# Side-chain replacements in a nanobody against thioredoxin

A phenylalanine on one of thioredoxin's helices offers its aromatic ring to a binder, amid other nonpolar side chains and a scattering of polar ones. This is the site faced by the nanobody variants compared here. All structures and outcomes are computed rather than measured, so real binding may differ.

Target, thioredoxin: MCEYFKRRIYMLHVTKDNFNAEVVESKIPVVLDFWASWCGPCKMLAPVFEEISKEMPNVKFGKVDVDEEMELARQFGVSSIPMLAIIKDGKLIGTLVGYRPKAALAEAIKQYID

Starting nanobody: QVQLVESGGGLVQAGGSLRLSCAASGFKFGLAVVGWYRQAPGKQRELVAAINFQGGTKYGDSVKGRFTISRGNAKNTVYLQMNSLSVEDTAVYYCARASSFSLRNVGASDMDYWGQGTQVTVSS

In silico complex, binder last:
């Protein structure tokens, strides 16, 4: 009765429980997408975010559901979603608010990381 | 306009306790590590305790087990509970904020804002 197959989690979901291990202690830059299911622009951003994550393997991409992680959202100062937080070496080094098309978003992320 | 304000210092007898508070004004601590440091006369400023935004902590060896750092969620405030004080704990205590989330980098040079300090004097 042991099911060894489990669904592959394609995108990292960041919560208060894994934040330290996945974000604070990360050896590579991390980009977090603060989103909610009721947020139209967040839904438009989701496929763009996923495509960029496949193209930037040296960067860890994760999502934070602000309805489930209200304390994380508050600590990051999230006041408008979608918001990307860019973290390197345990520091918040930039934020990007609002929807952007793939090319513009990828370039903006690279300017913080590179 | 940006300010860290320490309070709770004073004179205390050996074996006693004090609680220090650090409040941020004009900015939020946010994700940054916040720490307490102390400087005794003629000595370098040393780490006492640091806390990250999720409550993880790091302590200097000389205070481990006697001092406890904590965060006040509602007030943008960090506390230092100091128990079993001795004359070697006499120092000016400073609150500081780093620009980093990581407890790996809690040296004095990793801090970007400092308070004015509060004197703690332990008498025998």
């Amino acid at each position: 009765m042991c099911e060894y197959f489990k669904r592959r989690i394609y995108m990292l979901h960041v919560t208060k429980d894994n934040f330290n291990a996945e974000v604070v202690e990360s050896k590579i830059p991390v980009v977090l997408d603060f989103w909610a299911s009721w947020c139209g622009p967040c839904k438009m951003l989701a496929p763009v975010f996923e495509e960029i994550s496949k193209e930037m393997p040296n960067v860890k991409f994760g999502k934070v559901d602000v309805d489930e992680e209200m304390e994380l959202a508050r600590q990051f100062g999230v006041s408008s979603i979608p918001m990307l937080a860019i973290i390197k070496d345990g520091k918040l080094i930039g934020t990007l608010v609002g929807y952007r098309p793939k090319a513009a978003l990828a370039e903006a992320i690279k300017q913080y990381i590179d | 306009q940006v300010q860290l304000v320490e309070s709770g210092g004073g004179l205390v007898q050996a074996g006693g306790s004090l609680r220090l508070s650090c409040a941020a004004s004009g900015f939020k601590f946010g994700l940054a590590v916040v720490g307490w440091y102390r400087q005794a006369p003629g000595k370098q400023r040393e780490l006492v305790a640091a806390i990250n935004f999720q409550g993880g902590t790091k302590y200097g060896d000389s205070v481990k087990g006697r001092f406890t750092i904590s965060r006040g969620n509602a007030k943008n405030t960090v506390y230092l509970q100091m128990n079993s004080l001795s004359v070697e704990d006499t120092a000016v205590y400073y609150c500081a904020r780093a620009s980093s989330f990581s407890l790996r980098n809690v040296g004095a040079s990793d801090m970007d804002y400092w308070g004015q300090g509060t004197q703690v004097t332990v008498s025998s």

That ring belongs to target Phe76. The binder's Leu31 meets it from CDR1, the first binding loop, while Phe53 in CDR2 and Phe101 in CDR3 touch other parts of the site. Numbering is sequential along each chain and follows no antibody scheme. Each trial makes one replacement in the parent, the best design so far.

## Phe101 to His

Binder Phe101 rests against target Val24, Ile87, Gly90, Lys91 and Leu92, and shares a backbone hydrogen bond with Gly90. Does Phe101 to His improve predicted binding?

No, predicted binding gets worse, so Phe101 stays. The variant cannot be placed on the target with confidence. Histidine's smaller, more polar ring probably suits this largely nonpolar patch less well.

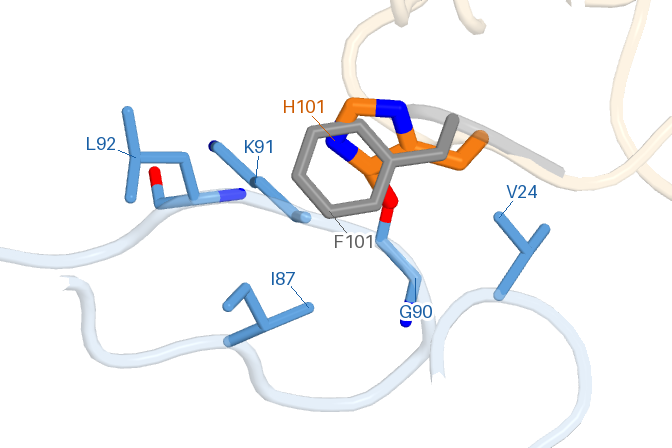
Binder Phe101 to His, with the old side chain in gray, the new one in orange, and target Val24, Ile87, Gly90, Lys91 and Leu92 in blue. Dashes in these pictures mark polar contacts in a single prediction; the description keeps to bonds found in a majority of the models.

## Phe29 to Asn

Binder Phe29, in CDR1, has no consistent contact with the target. Should we expect Phe29 to Asn to leave binding intact, or change it?

Predicted binding changes greatly for the better, and this variant becomes the parent. Asn29 lies against target Phe76, and binder Gly30 gains a backbone-to-backbone hydrogen bond with target Gln75. Shedding a bulky ring may let the loop settle closer to the helix.

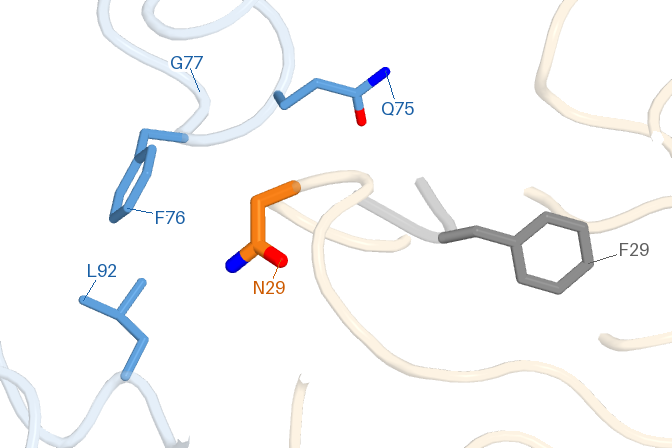
Binder Phe29 to Asn, with the old binder laid onto the new pose, beside target Gln75, Phe76, Gly77 and Leu92.

## Leu31 to Lys

Binder Leu31 now touches target Gln75, Phe76 and Leu92. Would the Leu31 to Lys variant be expected to lose grip?

Yes, its predicted grip loosens sharply, and the parent is kept. No reliable bound arrangement emerges. The likely cost is bringing a charged group, which favors water, against nonpolar side chains.

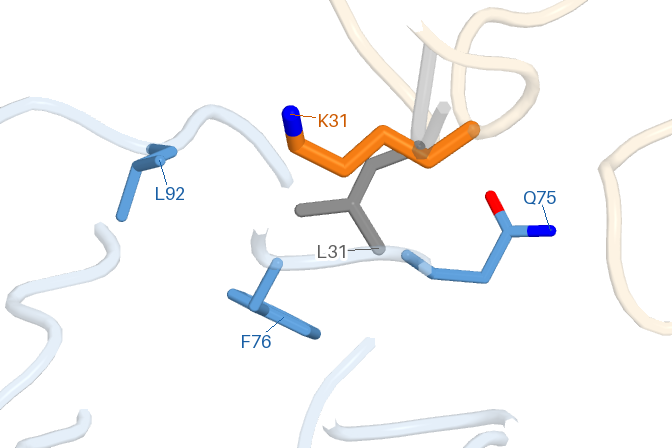
Binder Leu31 to Lys, beside target Gln75, Phe76 and Leu92.

## Phe101 to Ser

In this parent, binder Phe101 reaches target Phe19 as well as its earlier partners. Does Phe101 to Ser compromise predicted binding?

Yes, the computed loss is severe, and Phe101 remains. The variant's position on the target is uncertain. Serine is presumably too short and polar to cover the surface around target Val24 and Ile87.

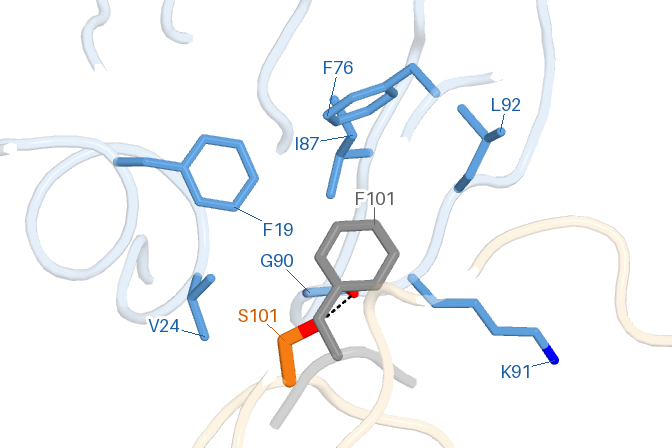
Binder Phe101 to Ser, among target residues including Phe19, Val24, Ile87 and Leu92.

## Leu31 to Tyr

Binder Leu31 spans target Gln75 and Phe76 on a helix and Leu92 on a strand. Can Leu31 to Tyr be regarded as beneficial for modelled engagement?

No, it makes little predicted difference, so the parent stands. Tyr31 keeps those contacts and adds backbone hydrogen bonding with target Gln75. Binder Phe101 gains target Val23 and Phe76 but loses Leu92. A large ring evidently can fit, with gains and losses that may cancel.

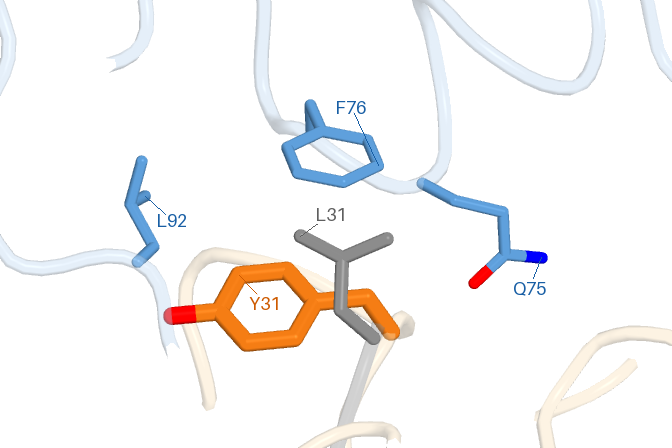
Binder Leu31 to Tyr, beside target Gln75, Phe76 and Leu92.

## Ser102 to Lys

Binder Ser102, in CDR3, only grazes target Val24 and Glu25. Is Ser102 to Lys predicted to make the binder stick better?

No, computed binding stays roughly where it was, and Ser102 is retained. Lys102 lies along target Val24, Asp89 and Gly90. Binder Phe53 gains a backbone hydrogen bond to target Gln75 but leaves Leu72. Binder Gln54 loses its hydrogen bond to target Lys16, and binder Phe101 parts from target Leu92. These losses may offset the added contact.

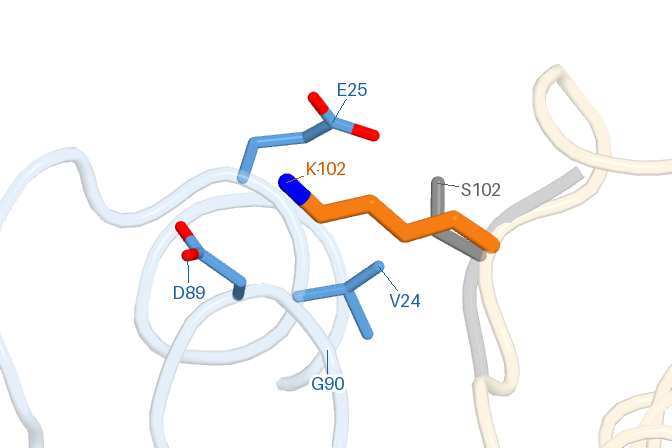
Binder Ser102 to Lys, beside target Val24, Glu25, Asp89 and Gly90.

## Phe53 to Arg

Binder Phe53 sits against target Phe19, Leu72 and Gln75, all in helices. Should we expect Phe53 to Arg to preserve binding, or alter it?

Predicted binding changes much for the worse, so Phe53 stays. The modelled complex is too uncertain to interpret. A flexible, charged side chain is probably a poor substitute for a ring beside phenylalanine and leucine.

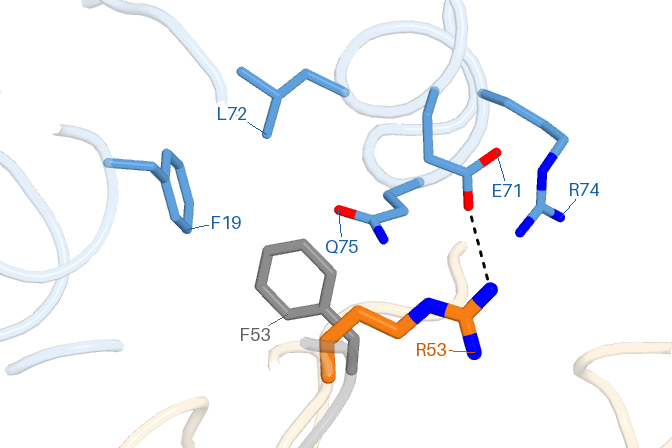
Binder Phe53 to Arg, beside target Phe19, Glu71, Leu72, Arg74 and Gln75.

## Phe101 to Asn

Binder Phe101 bridges target Phe19 and Val24 and the strand residues Ile87 and Leu92. Would Phe101 to Asn loosen the modelled grip?

Yes, the predicted grip is far weaker, and the parent is unchanged. No dependable placement is found. Asparagine's short amide would likely give up hydrogen bonds to water and find few substitutes here.

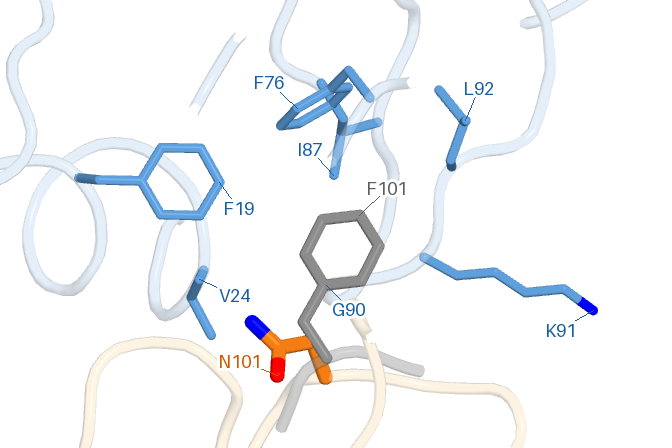
Binder Phe101 to Asn, among target residues including Phe19, Val24, Ile87 and Leu92.

## Arg104 to Ile

Binder Arg104, in CDR3, forms a salt bridge with target Glu25. Does Arg104 to Ile compromise predicted binding relative to the parent?

Yes, computed binding weakens, and Arg104 is kept. Ile104 finds no lasting partner, and binder Phe101 loses contact with target Leu92. Isoleucine offers glutamate neither a charge nor a side-chain hydrogen bond, which plausibly explains the decline.

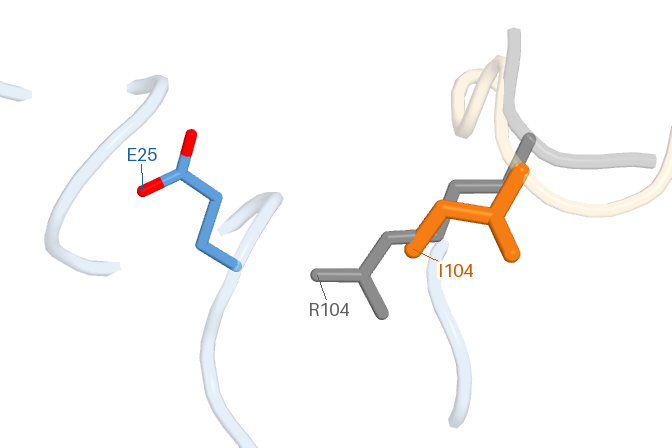
Binder Arg104 to Ile, beside target Glu25.

## Phe101 to Gln

Binder Phe101 covers the patch around target Val24 and Ile87 while its backbone pairs with Gly90. Can Phe101 to Gln be expected to benefit engagement?

No, it is predicted to be highly detrimental, and the parent stands. The variant has no trustworthy bound position. Glutamine reaches farther than asparagine yet also fares badly, suggesting that length cannot make up for polarity.

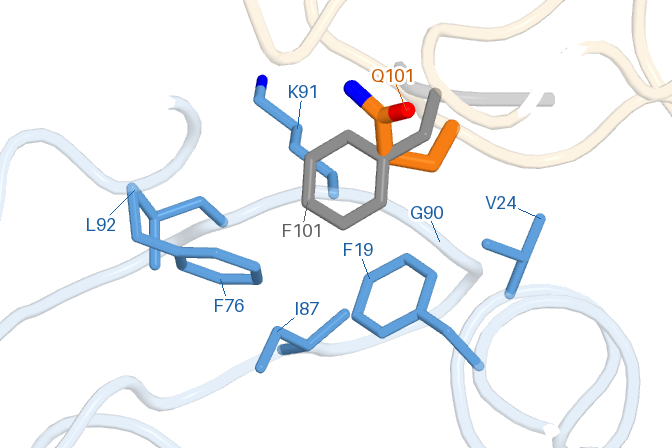
Binder Phe101 to Gln, among target residues including Val24, Ile87, Gly90 and Leu92.

## Leu31 to Val

Binder Leu31 leans on target Gln75, Phe76 and Leu92. Does Leu31 to Val make the modelled binder stick better?

Yes, predicted binding improves, and Val31 joins Asn29 in the new parent. Valine keeps target Gln75 and Phe76 but no longer reaches Leu92. A compact nonpolar side chain may fit more comfortably, though the contacts alone do not explain the gain.

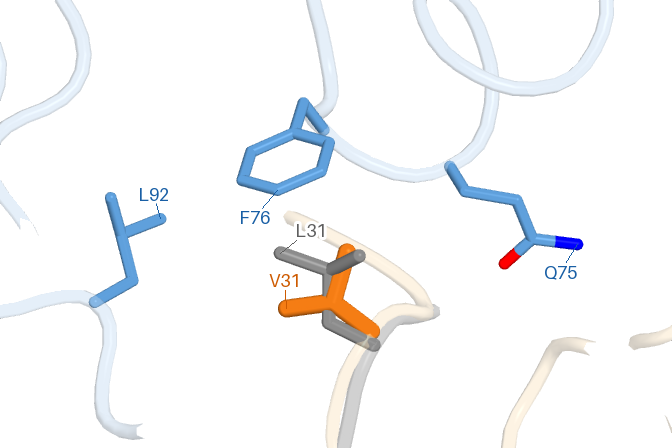
Binder Leu31 to Val, beside target Gln75, Phe76 and Leu92.

## Phe53 to Ile

The ring of binder Phe53 meets target Phe19, Leu72 and Gln75. Should we expect Phe53 to Ile to leave binding intact, or change it?

Predicted binding falls steeply, so Phe53 remains. Ile53 touches only target Gln75. Binder Val31 trades target Gln75 for Leu92, binder Gln54 loses its hydrogen bond to target Lys16, and binder Phe101 leaves target Lys91. Being nonpolar seems insufficient here, and the ring's reach and flat shape probably matter.

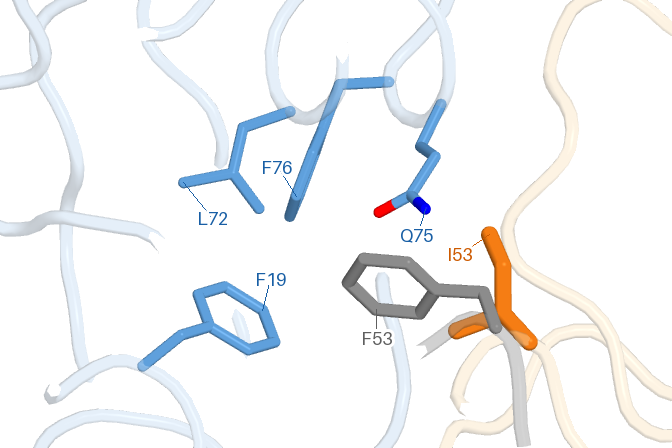
Binder Phe53 to Ile, beside target Phe19, Leu72, Gln75 and Phe76.

## Val31 to Gln

Binder Val31 nestles against target Gln75 and Phe76. Would the Val31 to Gln variant be predicted to lose grip?

Yes, its computed grip loosens greatly, and Val31 stays. The prediction settles on no convincing complex. A polar amide may be a poor neighbor for target Phe76 at this spot, even without lysine's charge.

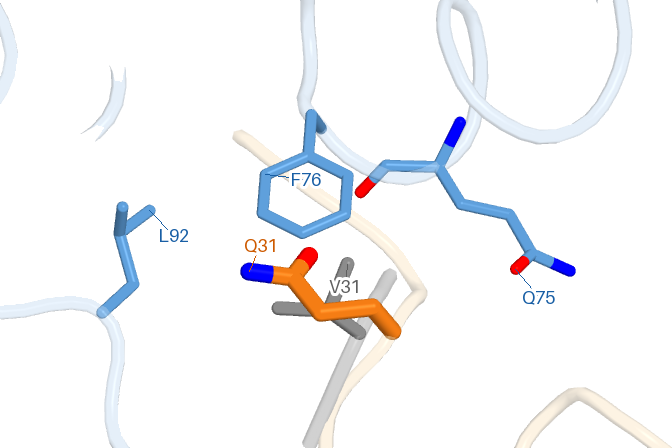
Binder Val31 to Gln, beside target Gln75, Phe76 and Leu92.

## Arg104 to His

In the current parent, binder Arg104 makes only glancing contact with target Glu25. Does Arg104 to His compromise predicted binding?

No, it roughly matches the parent in the prediction, and Arg104 carries forward. His104 hydrogen bonds to target Glu25. Unlike isoleucine, histidine gives the glutamate a polar partner, which may be enough.

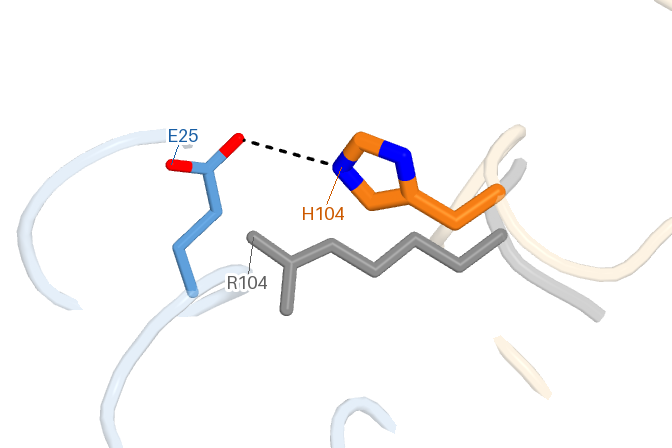
Binder Arg104 to His, beside target Glu25.

## Val31 to Ser

Binder Val31 presents a small, branched side chain to target Gln75 and Phe76. Can Val31 to Ser be regarded as beneficial for modelled engagement?

No, the predicted harm is large, and the parent is retained. Where the variant would sit is unclear. Small size alone apparently does not suffice, since serine lacks valine's nonpolar surface.

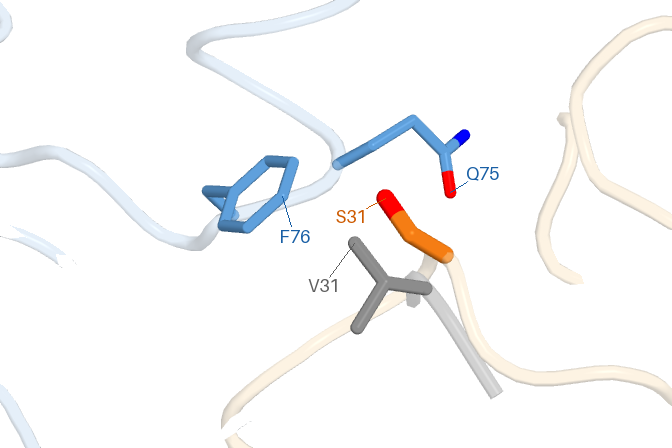
Binder Val31 to Ser, beside target Gln75 and Phe76.

## Phe101 to Met

Binder Phe101 now contacts target Phe19, Val24, Phe76, Ile87, Gly90, Lys91 and Leu92. Is Phe101 to Met expected to make the binder stick better?

Yes, predicted binding improves greatly, and this variant becomes the parent. Met101 no longer presses against target Gly90 or Lys91, but keeps the other partners and the backbone hydrogen bond with Gly90. Binder Val31 reaches target Leu92, binder Arg104 rests on target Glu25, and Arg71 of the binder's framework hydrogen bonds to target Gln75. Methionine is nonpolar yet flexible, so it may follow the patch better than a rigid ring and let its neighbors settle.

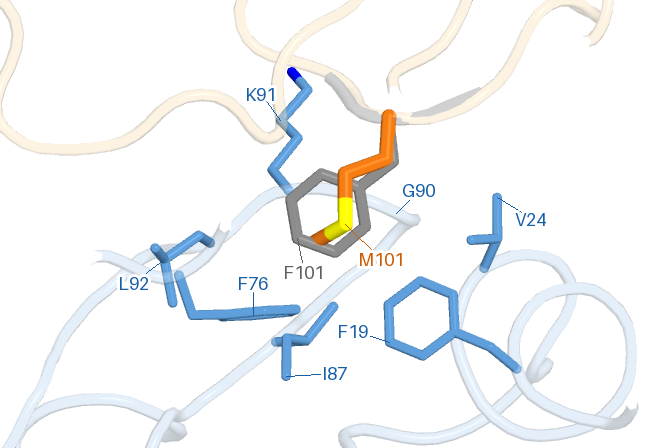
Binder Phe101 to Met, among target residues including Phe19, Val24, Phe76, Ile87 and Leu92.

## What this target wants from a binder

The best design in the series combines Phe29 to Asn, Leu31 to Val and Phe101 to Met. It is predicted to bind far better than the start, with a confidently modelled interface.

Final nanobody: QVQLVESGGGLVQAGGSLRLSCAASGFKNGVAVVGWYRQAPGKQRELVAAINFQGGTKYGDSVKGRFTISRGNAKNTVYLQMNSLSVEDTAVYYCARASSMSLRNVGASDMDYWGQGTQVTVSS

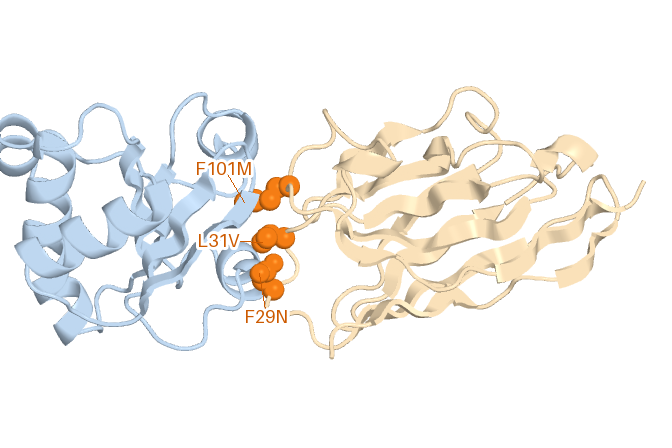
The whole final complex, with the target in pale blue, the binder in pale orange and the side chains that differ from the start as orange spheres.

The predictions favor an interface carried by nonpolar side chains at binder positions 31, 53 and 101. At 101, methionine best suits the patch formed by target Phe19, Val24, Phe76, Ile87 and Leu92, followed by phenylalanine. At 31, valine fares best against target Phe76, with leucine and tyrosine tolerated. At 53, phenylalanine is preferred against target Phe19 and Leu72.

Around these, the predictions favor asparagine over phenylalanine at binder position 29, and arginine or histidine at 104 to partner target Glu25. Position 102 accepts serine or lysine. The favored design also hydrogen bonds to the target's backbone at Lys16, Gln75 and Gly90.

The computed outcomes argue against lysine, glutamine or serine at binder position 31, arginine or isoleucine at 53, isoleucine at 104, and polar side chains at 101.